# Editing a minibinder against a mycobacterial enoyl-CoA hydratase-related protein

Our target was an enoyl-CoA hydratase-related protein from Mycobacteriaceae, possibly a single domain of it. The site spanned helices, strands and loops, and much of it was nonpolar.

The target sequence: MTESEFVSVRTAPEHPGIGTIALSRPPTNALTRQMYRELAQAAAEVSERDDIRVVIVYGGHEIFCTGDDLAELAELSADEMARSAGDRQAALTAVAELAKPTIAAITGYALGSGLELALAADWRVAGDNVKVGSPEILAGMIPGGGGTVRC

The starting minibinder, 94 residues long: GISEEEANEFMRVLAKLSVYGFSIAPGRNLEGVIEVIIFGDEEFLRELKERVPAKIEDLDSDGYKGVKVTIEDEEIFRKFLEFLKEELARLEAQ

Predicted starting complex, target first:
């Protein structure tokens, strides 16, 4: 049984035709394998619902999404890491391939795979407090990895 | 610059702290400067501000208190890393 815990589809009568894929794993909305699977499920739901014509992806007032969850990454085996990469690719693809117009509403930080999620949308609307960042430091420095980031 | 060994140790410490329940996001801003977002309890944040002479900005996300630490040079990096290693050691000793 899989109920959505951290990623939900929200609609409101005040905004007919709009469906929001909402990330809610405070304080950073950091992405786990579970969140990637829930994100893919949310993408499938908004695609199937006839009452939704435009999709918004939203994370929160101060932080949209800071990227992959460090605690989970630290504990993954090599096989689990490969499956996590698959879950991430499936989720990002599901959002990118939505046939309905999709807008990432970014407030605050969009970092790493959080930025990749925002880029998967057709458009991005940014609040005046938006901060973005490169995932480069994470890519070279997962526990046991060996990259130095010099920029 | 920061050596590969120092960078790897830094990431290991961040990952271990995250396992203990900290919410941490390291990254670089558009100018390439290392920035770390970190949420922890109030005592941790207070001590961090007192002991690490970095630029530190307060964050509030859904009622959780955190900071962004900007690491502008190697001296600040090493002081921040030492502070984090001490916190990790305390947690591991219980």
């Amino acid at each position: 049984m899989t109920e959505s815990e951290f990623v939900s589809v929200r609609t409101a009568p005040e905004h007919p035709g709009i469906g929001t894929i909402a990330l809610s794993r405070p304080p950073t909305n950091a992405l786990t394998r579970q969140m990637y699977r829930e994100l893919a499920q949310a993408a499938a739901e908004v695609s199937e619902r006839d009452d939704i014509r435009v999709v918004i992806v939203y994370g929160g007032h101060e932080i949209f999404c800071t990227g992959d969850d460090l605690a989970e990454l630290a504990e993954l085996s090599a096989d689990e890491m490969a499956r996590s990469a698959g879950d991430r690719q499936a989720a990002l693809t599901a959002v990118a391939e939505l046939a309905k117009p999709t807008i990432a509403a970014i407030t605050g930080y969009a970092l790493g795979s959080g930025l990749e999620l925002a880029l998967a949308a057709d458009w991005r609307v940014a609040g005046d407090n938006v901060k973005v960042g490169s995932p480069e430091i994470l890519a070279g420095m997962i526990p046991g990895g060996g990259g130095t980031v010099r920029c | 610059g920061i050596s590969e060994e120092e960078a790897n140790e830094f990431m290991r410490v961040l990952a271990k702290l995250s396992v203990y329940g900290f919410s941490i996001a390291p990254g670089r801003n558009l100018e390439g400067v290392i920035e770390v977002i970190i949420f922890g309890d109030e005592e941790f944040l207070r001590e961090l501000k007192e002991r690490v002479p970095a630029k530190i900005e307060d964050l509030d996300s859904d009622g959780y208190k955190g900071v962004k630490v900007t690491i502008e040079d190697e001296e600040i990096f090493r002081k921040f890393l030492e502070f984090l290693k001490e916190e990790l050691a305390r947690l591991e000793a219980q």

All the structures and binding outcomes we will look at were computed, and none was measured.

The binder's first helix lay against target Leu70, Ala71 and Met141. Its four strands reached the target's Pro26–Thr28 loop, Ile63, Tyr109 and Ser134. A script chose the edits and applied them to the best design so far, the incumbent, against which each variant was judged.

## Pro26Ala/Tyr64Arg

Pro26Ala/Tyr64Arg was predicted to impair binding severely. Binder Pro26, in the first strand, had rested against target Leu70 and Leu138, while Tyr64, in the fourth, covered target Pro26 and Pro27. The variant could not be placed reliably. Aromatic rings pair well with prolines, so a flexible, charged arginine may have been a poor substitute, though losing the binder's own rigid proline could matter as much.

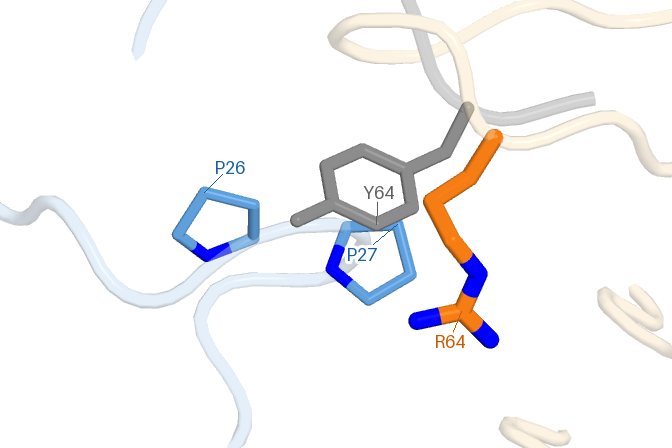
Tyr64Arg beside target Pro26 and Pro27, with the old side chain gray, the new one orange and target residues blue. In every panel, a dashed line is a polar contact in that particular model; the text follows the consensus of the predictions, so the two can differ.

## Leu30Ile/Phe39Ile

Predicted binding fell sharply with Leu30Ile/Phe39Ile. The binder's loop residue Leu30 had met target Val132, and Phe39, in the second strand, had spanned target Pro27, Thr28 and Ile63. No dependable arrangement emerged afterward. Both replacements were hydrophobic, which suggests that shape and reach mattered at one or both positions.

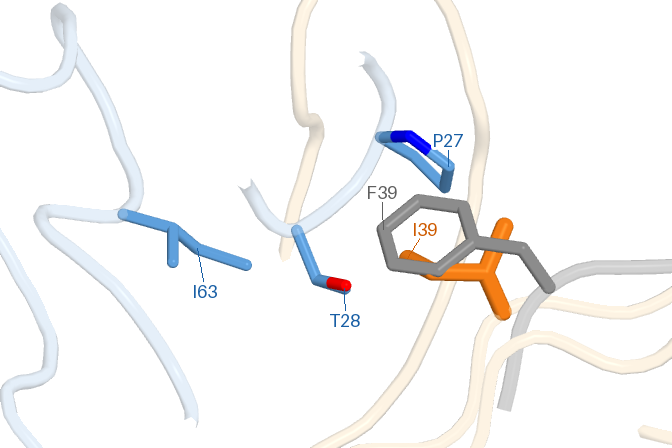
Phe39Ile with target Pro27, Thr28 and Ile63.

## Ala15Trp/Ile37Gln

Ala15Trp/Ile37Gln was predicted to impair binding greatly. Ala15, on the first helix, had only grazed target Leu70 and Ala74, and second-strand Ile37 had leaned on target Tyr109. The variant's position was uncertain. Tryptophan may have been too bulky, or glutamine too polar a partner for the tyrosine ring.

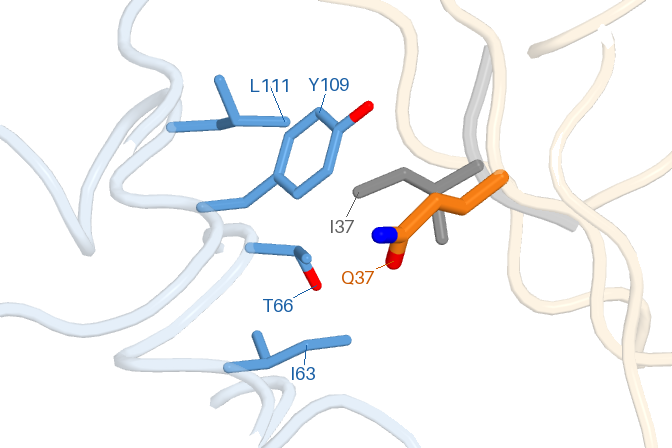
Ile37Gln among target Ile63, Thr66, Tyr109 and Leu111.

## Ala25Glu/Val33Thr

For Ala25Glu/Val33Thr, the prediction was much weaker binding. First-strand Ala25 had sat against target Thr66, whereas second-strand Val33 had no consistent partner on the target. The variant found no convincing placement. Glutamate may have forced bulk and charge into a space suited to a methyl group, although threonine could also have disturbed the binder's fold.

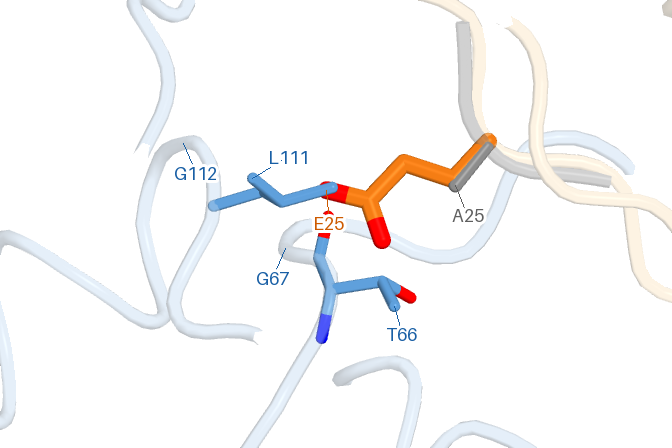
Ala25Glu, laid onto the earlier design's pose, near target Thr66, Gly67, Leu111 and Gly112.

## Ile2Asn/Ala25Asn/Arg28Leu

A large predicted loss of binding followed Ile2Asn/Ala25Asn/Arg28Leu. Near the binder's N-terminus, Ile2 had made no lasting contact. Arg28, in the first strand, had hydrogen-bonded to target Ser134, backbone to backbone, which needs no particular side chain. With no reliable complex to inspect, we could only suspect position 25, where a larger, polar residue again replaced the alanine facing target Thr66.

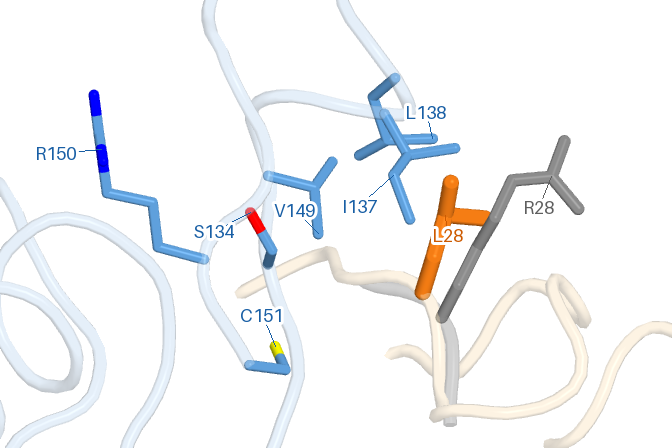
Arg28Leu with target Ser134, Ile137, Leu138, Val149, Arg150 and Cys151.

## Arg28Tyr/Asp62Trp

Arg28Tyr/Asp62Trp was predicted to leave binding about the same. In a binder loop, Trp62 extended aspartate's contact with target Pro26 to Ser24, Pro27 and Asn29. But the binder shifted, and Tyr28 merely brushed target Ser134 and Glu136, without the backbone hydrogen bond. Binder Ala7 also left target Met141, and Leu30 left target Val132. Gains and losses may have cancelled, and the starting design remained the incumbent.

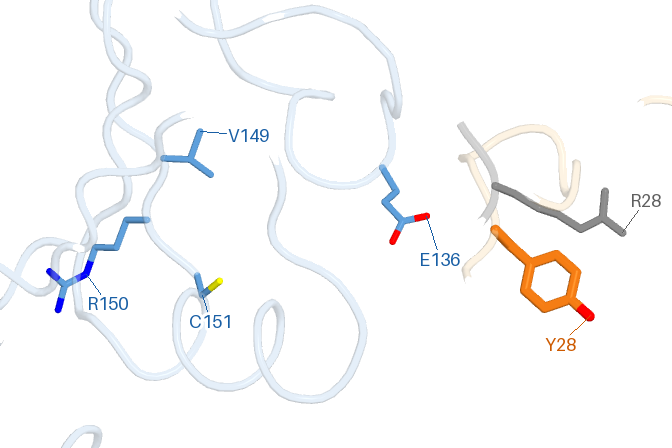
Arg28Tyr near target Glu136, Val149, Arg150 and Cys151.

## Ala7Leu/Lys68Val

Ala7Leu/Lys68Val was predicted to improve binding, and it became the incumbent. On the first helix, Leu7 did not keep alanine's contact with target Met141. In the fourth strand, Val68 stayed against target Tyr109 but gave up lysine's hydrogen bond to it. The binder shifted, bringing its Leu59 onto target Ile63. Valine favors strands and may have steadied the sheet, but the contacts did not clearly explain the gain.

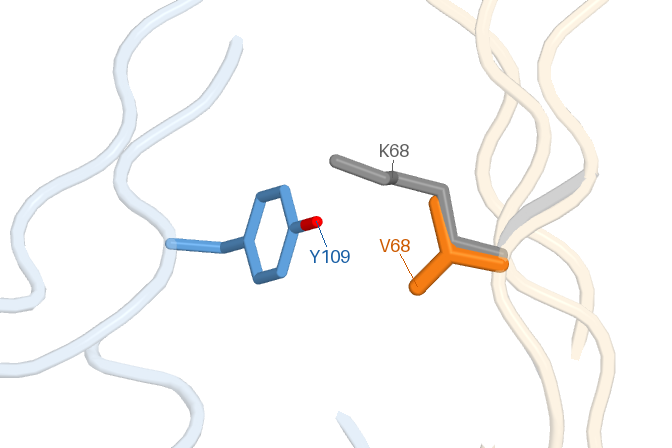
Lys68Val next to target Tyr109.

## Pro26Val/Arg28Phe/Phe39Ser

With Pro26Val/Arg28Phe/Phe39Ser, predicted binding dropped steeply. In the incumbent, binder Pro26 touched target Leu70, Arg28 bonded to target Ser134, and Phe39 covered target Pro27, Thr28 and Ile63. The variant could not be positioned with confidence. Serine offers little of phenylalanine's nonpolar surface, and valine lacks proline's backbone constraint. Both positions had figured in earlier large losses, though never alone.

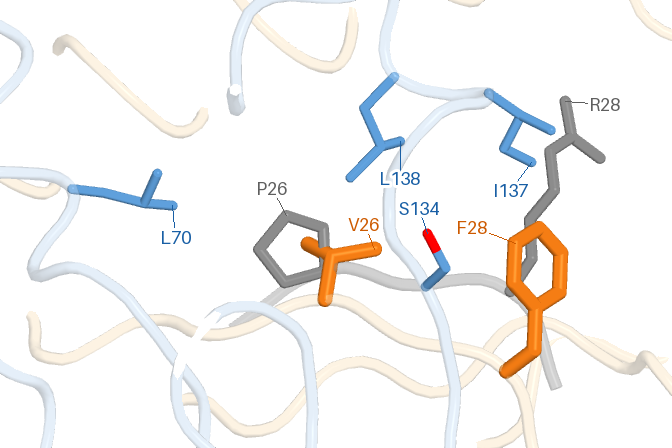
Arg28Phe and Pro26Val with target Leu70, Ser134, Ile137 and Leu138.

## Leu14Phe/Ile24Met

Leu14Phe/Ile24Met was predicted to impair binding heavily. On the first helix, Phe14 pressed against target Leu70, which leucine had only skimmed, and binder Met11 joined it. Meanwhile first-strand Met24 lost most of isoleucine's contact with that residue. Binder Ser18 also came off target Leu70, and Val19 off target Ala71 and Glu75. The new ring may have pried the helix away, so that a local gain cost contacts farther along.

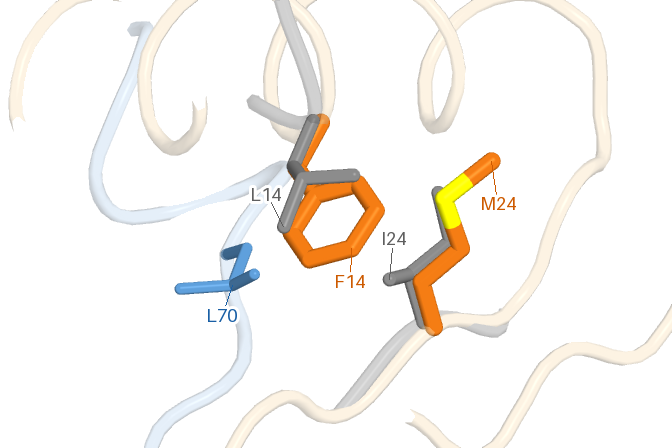
Leu14Phe and Ile24Met around target Leu70.

## Met11Lys/Ala15Ile

The first-helix pair Met11Lys/Ala15Ile was predicted to impair binding. Met11 had nestled against target Leu138, but lysine made only glancing contact with target Ala139 and Gly140. Ile15 gained a firmer touch on target Ala74, yet binder Val19 lost target Glu75, and the backbone bond from Arg28 to target Ser134 disappeared. Charge probably suited the leucine patch poorly, and extra bulk at position 15 may have contributed.

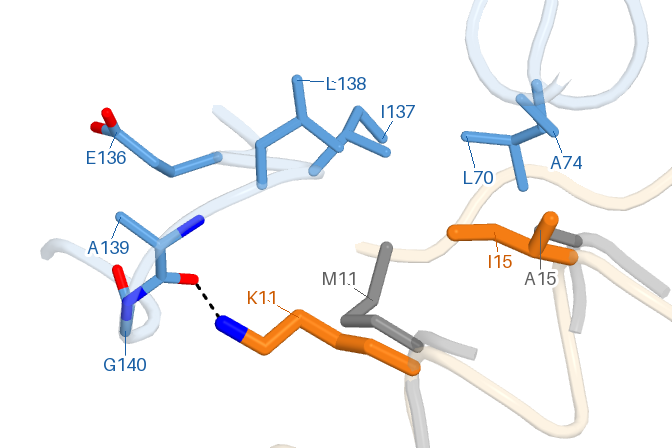
Met11Lys and Ala15Ile with target Leu70, Ala74 and Glu136 through Gly140.

## Arg28Val/Lys49Arg

Predicted binding was essentially unchanged by Arg28Val/Lys49Arg. Val28 made a nonpolar contact with target Ile137 but lacked the backbone bond to target Ser134, perhaps an even trade. Position 49, on the second helix, had no regular target contact as either residue. The binder moved, and its Ile2 and Ile34 reached target Cys151. Neither edit was kept from this variant.

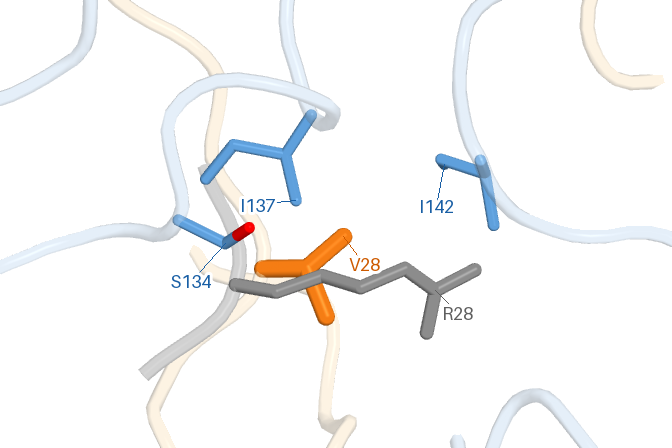
Arg28Val with target Ser134, Ile137 and Ile142.

## Ser23Thr/Gly27Tyr

Ser23Thr/Gly27Tyr, both in the first strand, was predicted to improve binding. Thr23 kept serine's contact with target Pro27 and added target Thr28. Gly27 had scarcely reached target Ser134, whereas tyrosine laid a ring against target Tyr109 and Leu111. Filling that space plausibly outweighed the contacts lost by binder Val19, Leu59 and Val68, with target Ala71, Ile63 and Tyr109 respectively. This variant took over as the incumbent.

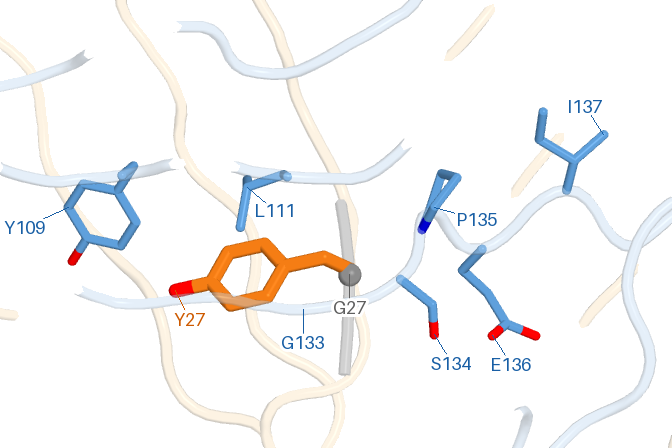
Gly27Tyr with target Tyr109, Leu111 and Gly133 through Ile137.

## Phe22Tyr/Tyr27His/Arg28Val

Phe22Tyr/Tyr27His/Arg28Val was predicted to improve binding, and all three edits were carried forward. Loop position 22 had no stable target partner before or after. His27 retained target Tyr109 and Leu111 and added Gly133 and Pro135. Val28 met target Ile137 and Leu138, this time preserving the backbone bond to Ser134. Binder Leu7, Met11 and Pro26 also gained target Met141, Ile142 and Leu70, respectively.

The smaller ring may have let the strand seat more closely. Since Arg28Val had appeared earlier with no net gain, any benefit from it seemed to depend on its surroundings.

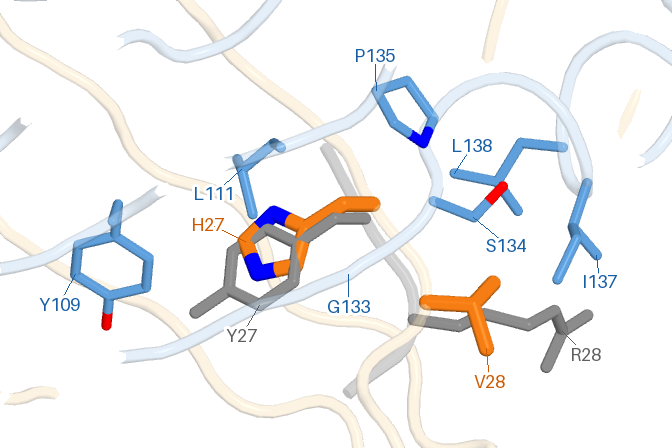
Tyr27His and Arg28Val with target Tyr109, Leu111, Gly133, Ser134, Pro135, Ile137 and Leu138.

## Thr23Leu/Ser61Met

Thr23Leu/Ser61Met was predicted to impair binding. Leu23 held target Pro27 but let go of Thr28. In the third strand, Met61 kept target Pro27 and Ile63 and reached Glu62, but could not make serine's hydrogen bond to the Pro27 backbone. Binder Leu59 lost target Tyr109, and Asp62 lost target Pro26. The small hydroxyl may have been anchoring this part of the sheet.

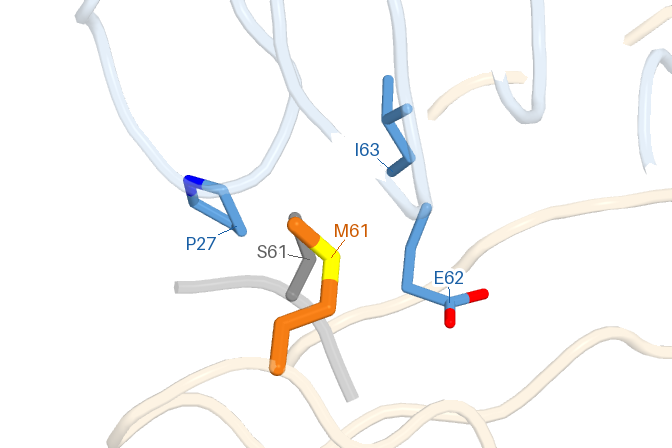
Ser61Met with target Pro27, Glu62 and Ile63.

## Ala15Asn/Glu35Pro

Weaker binding was predicted for Ala15Asn/Glu35Pro. Asn15 added target Ala74 to alanine's contact with Leu70, putting a polar amide against nonpolar partners. Second-strand Pro35 lost glutamate's faint contact with target Tyr109, and binder Pro26 slipped off target Leu70. Proline lacks a backbone NH and may have distorted the sheet, while position 15 may again have been overfilled.

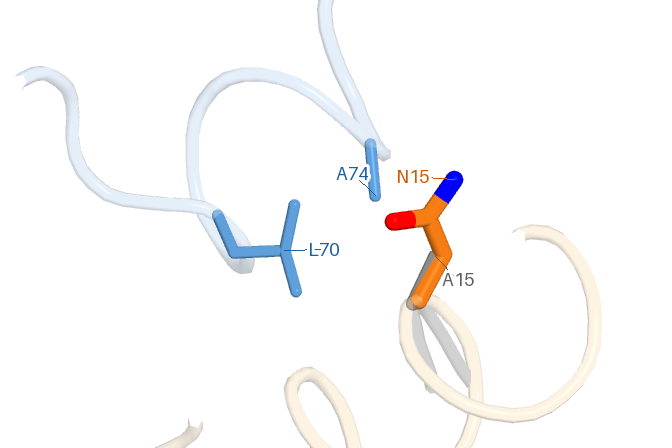
Ala15Asn beside target Leu70 and Ala74.

## Asn8Tyr/Val19Thr/Ser61Leu

Asn8Tyr/Val19Thr/Ser61Leu was predicted to impair binding. On the first helix, Tyr8 firmed up a marginal contact with target Met141, and Thr19 kept valine's partner, target Glu75. Leu61 touched target Glu62 and Ile63 but lost Pro27 and its hydrogen bond. As with methionine there, binder Leu59 left target Tyr109 and Asp62 left target Pro26. That repeated pattern pointed toward the missing serine, without isolating it.

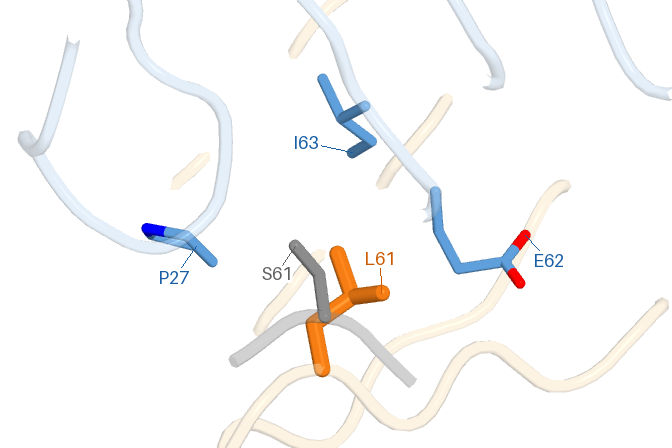
Ser61Leu with target Pro27, Glu62 and Ile63.

## What this target wants

The best design overall came from Phe22Tyr/Tyr27His/Arg28Val. Relative to the start, it carried Ala7Leu/Phe22Tyr/Ser23Thr/Gly27His/Arg28Val/Lys68Val, and it was predicted to bind far better, with a confidently modelled interface.

Its sequence: GISEEELNEFMRVLAKLSVYGYTIAPHVNLEGVIEVIIFGDEEFLRELKERVPAKIEDLDSDGYKGVVVTIEDEEIFRKFLEFLKEELARLEAQ

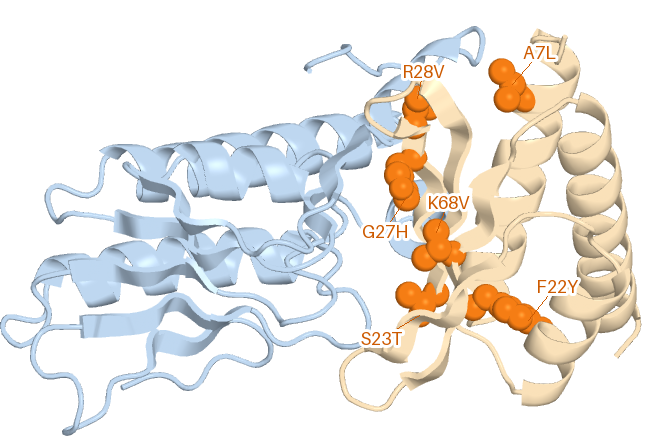
The final complex, with the target pale blue, the binder pale orange and side chains that differ from the start as orange spheres.

Because edits always came in groups, the preferences at single positions remain inferences. The predictions favored a closely fitted first strand in the binder: threonine at 23, isoleucine at 24, alanine at 25 and proline at 26. They favored a compact ring at 27 against target Tyr109 and Leu111, and beside it a valine meeting target Ile137 and Leu138, with its backbone bonded to Ser134.

Around the target's Pro26–Thr28 loop, they favored the binder's aromatic Phe39 and Tyr64 and its small, hydrogen-bonding Ser61. Target Tyr109 was served by nonpolar side chains at binder positions 37, 59 and 68. On the first helix, the preferred pattern was hydrophobic Leu7 and Met11 toward target Met141, Leu138 and Ile142, with small Ala15 and Ser18 against target Leu70.

The predictions disfavored variants with extra bulk at binder positions 14, 15 or 25, charge at 11, proline at 35, or a larger nonpolar residue at 61. Added contact tended to be favored when it filled open space and left the hydrogen bonds to the target's backbone intact.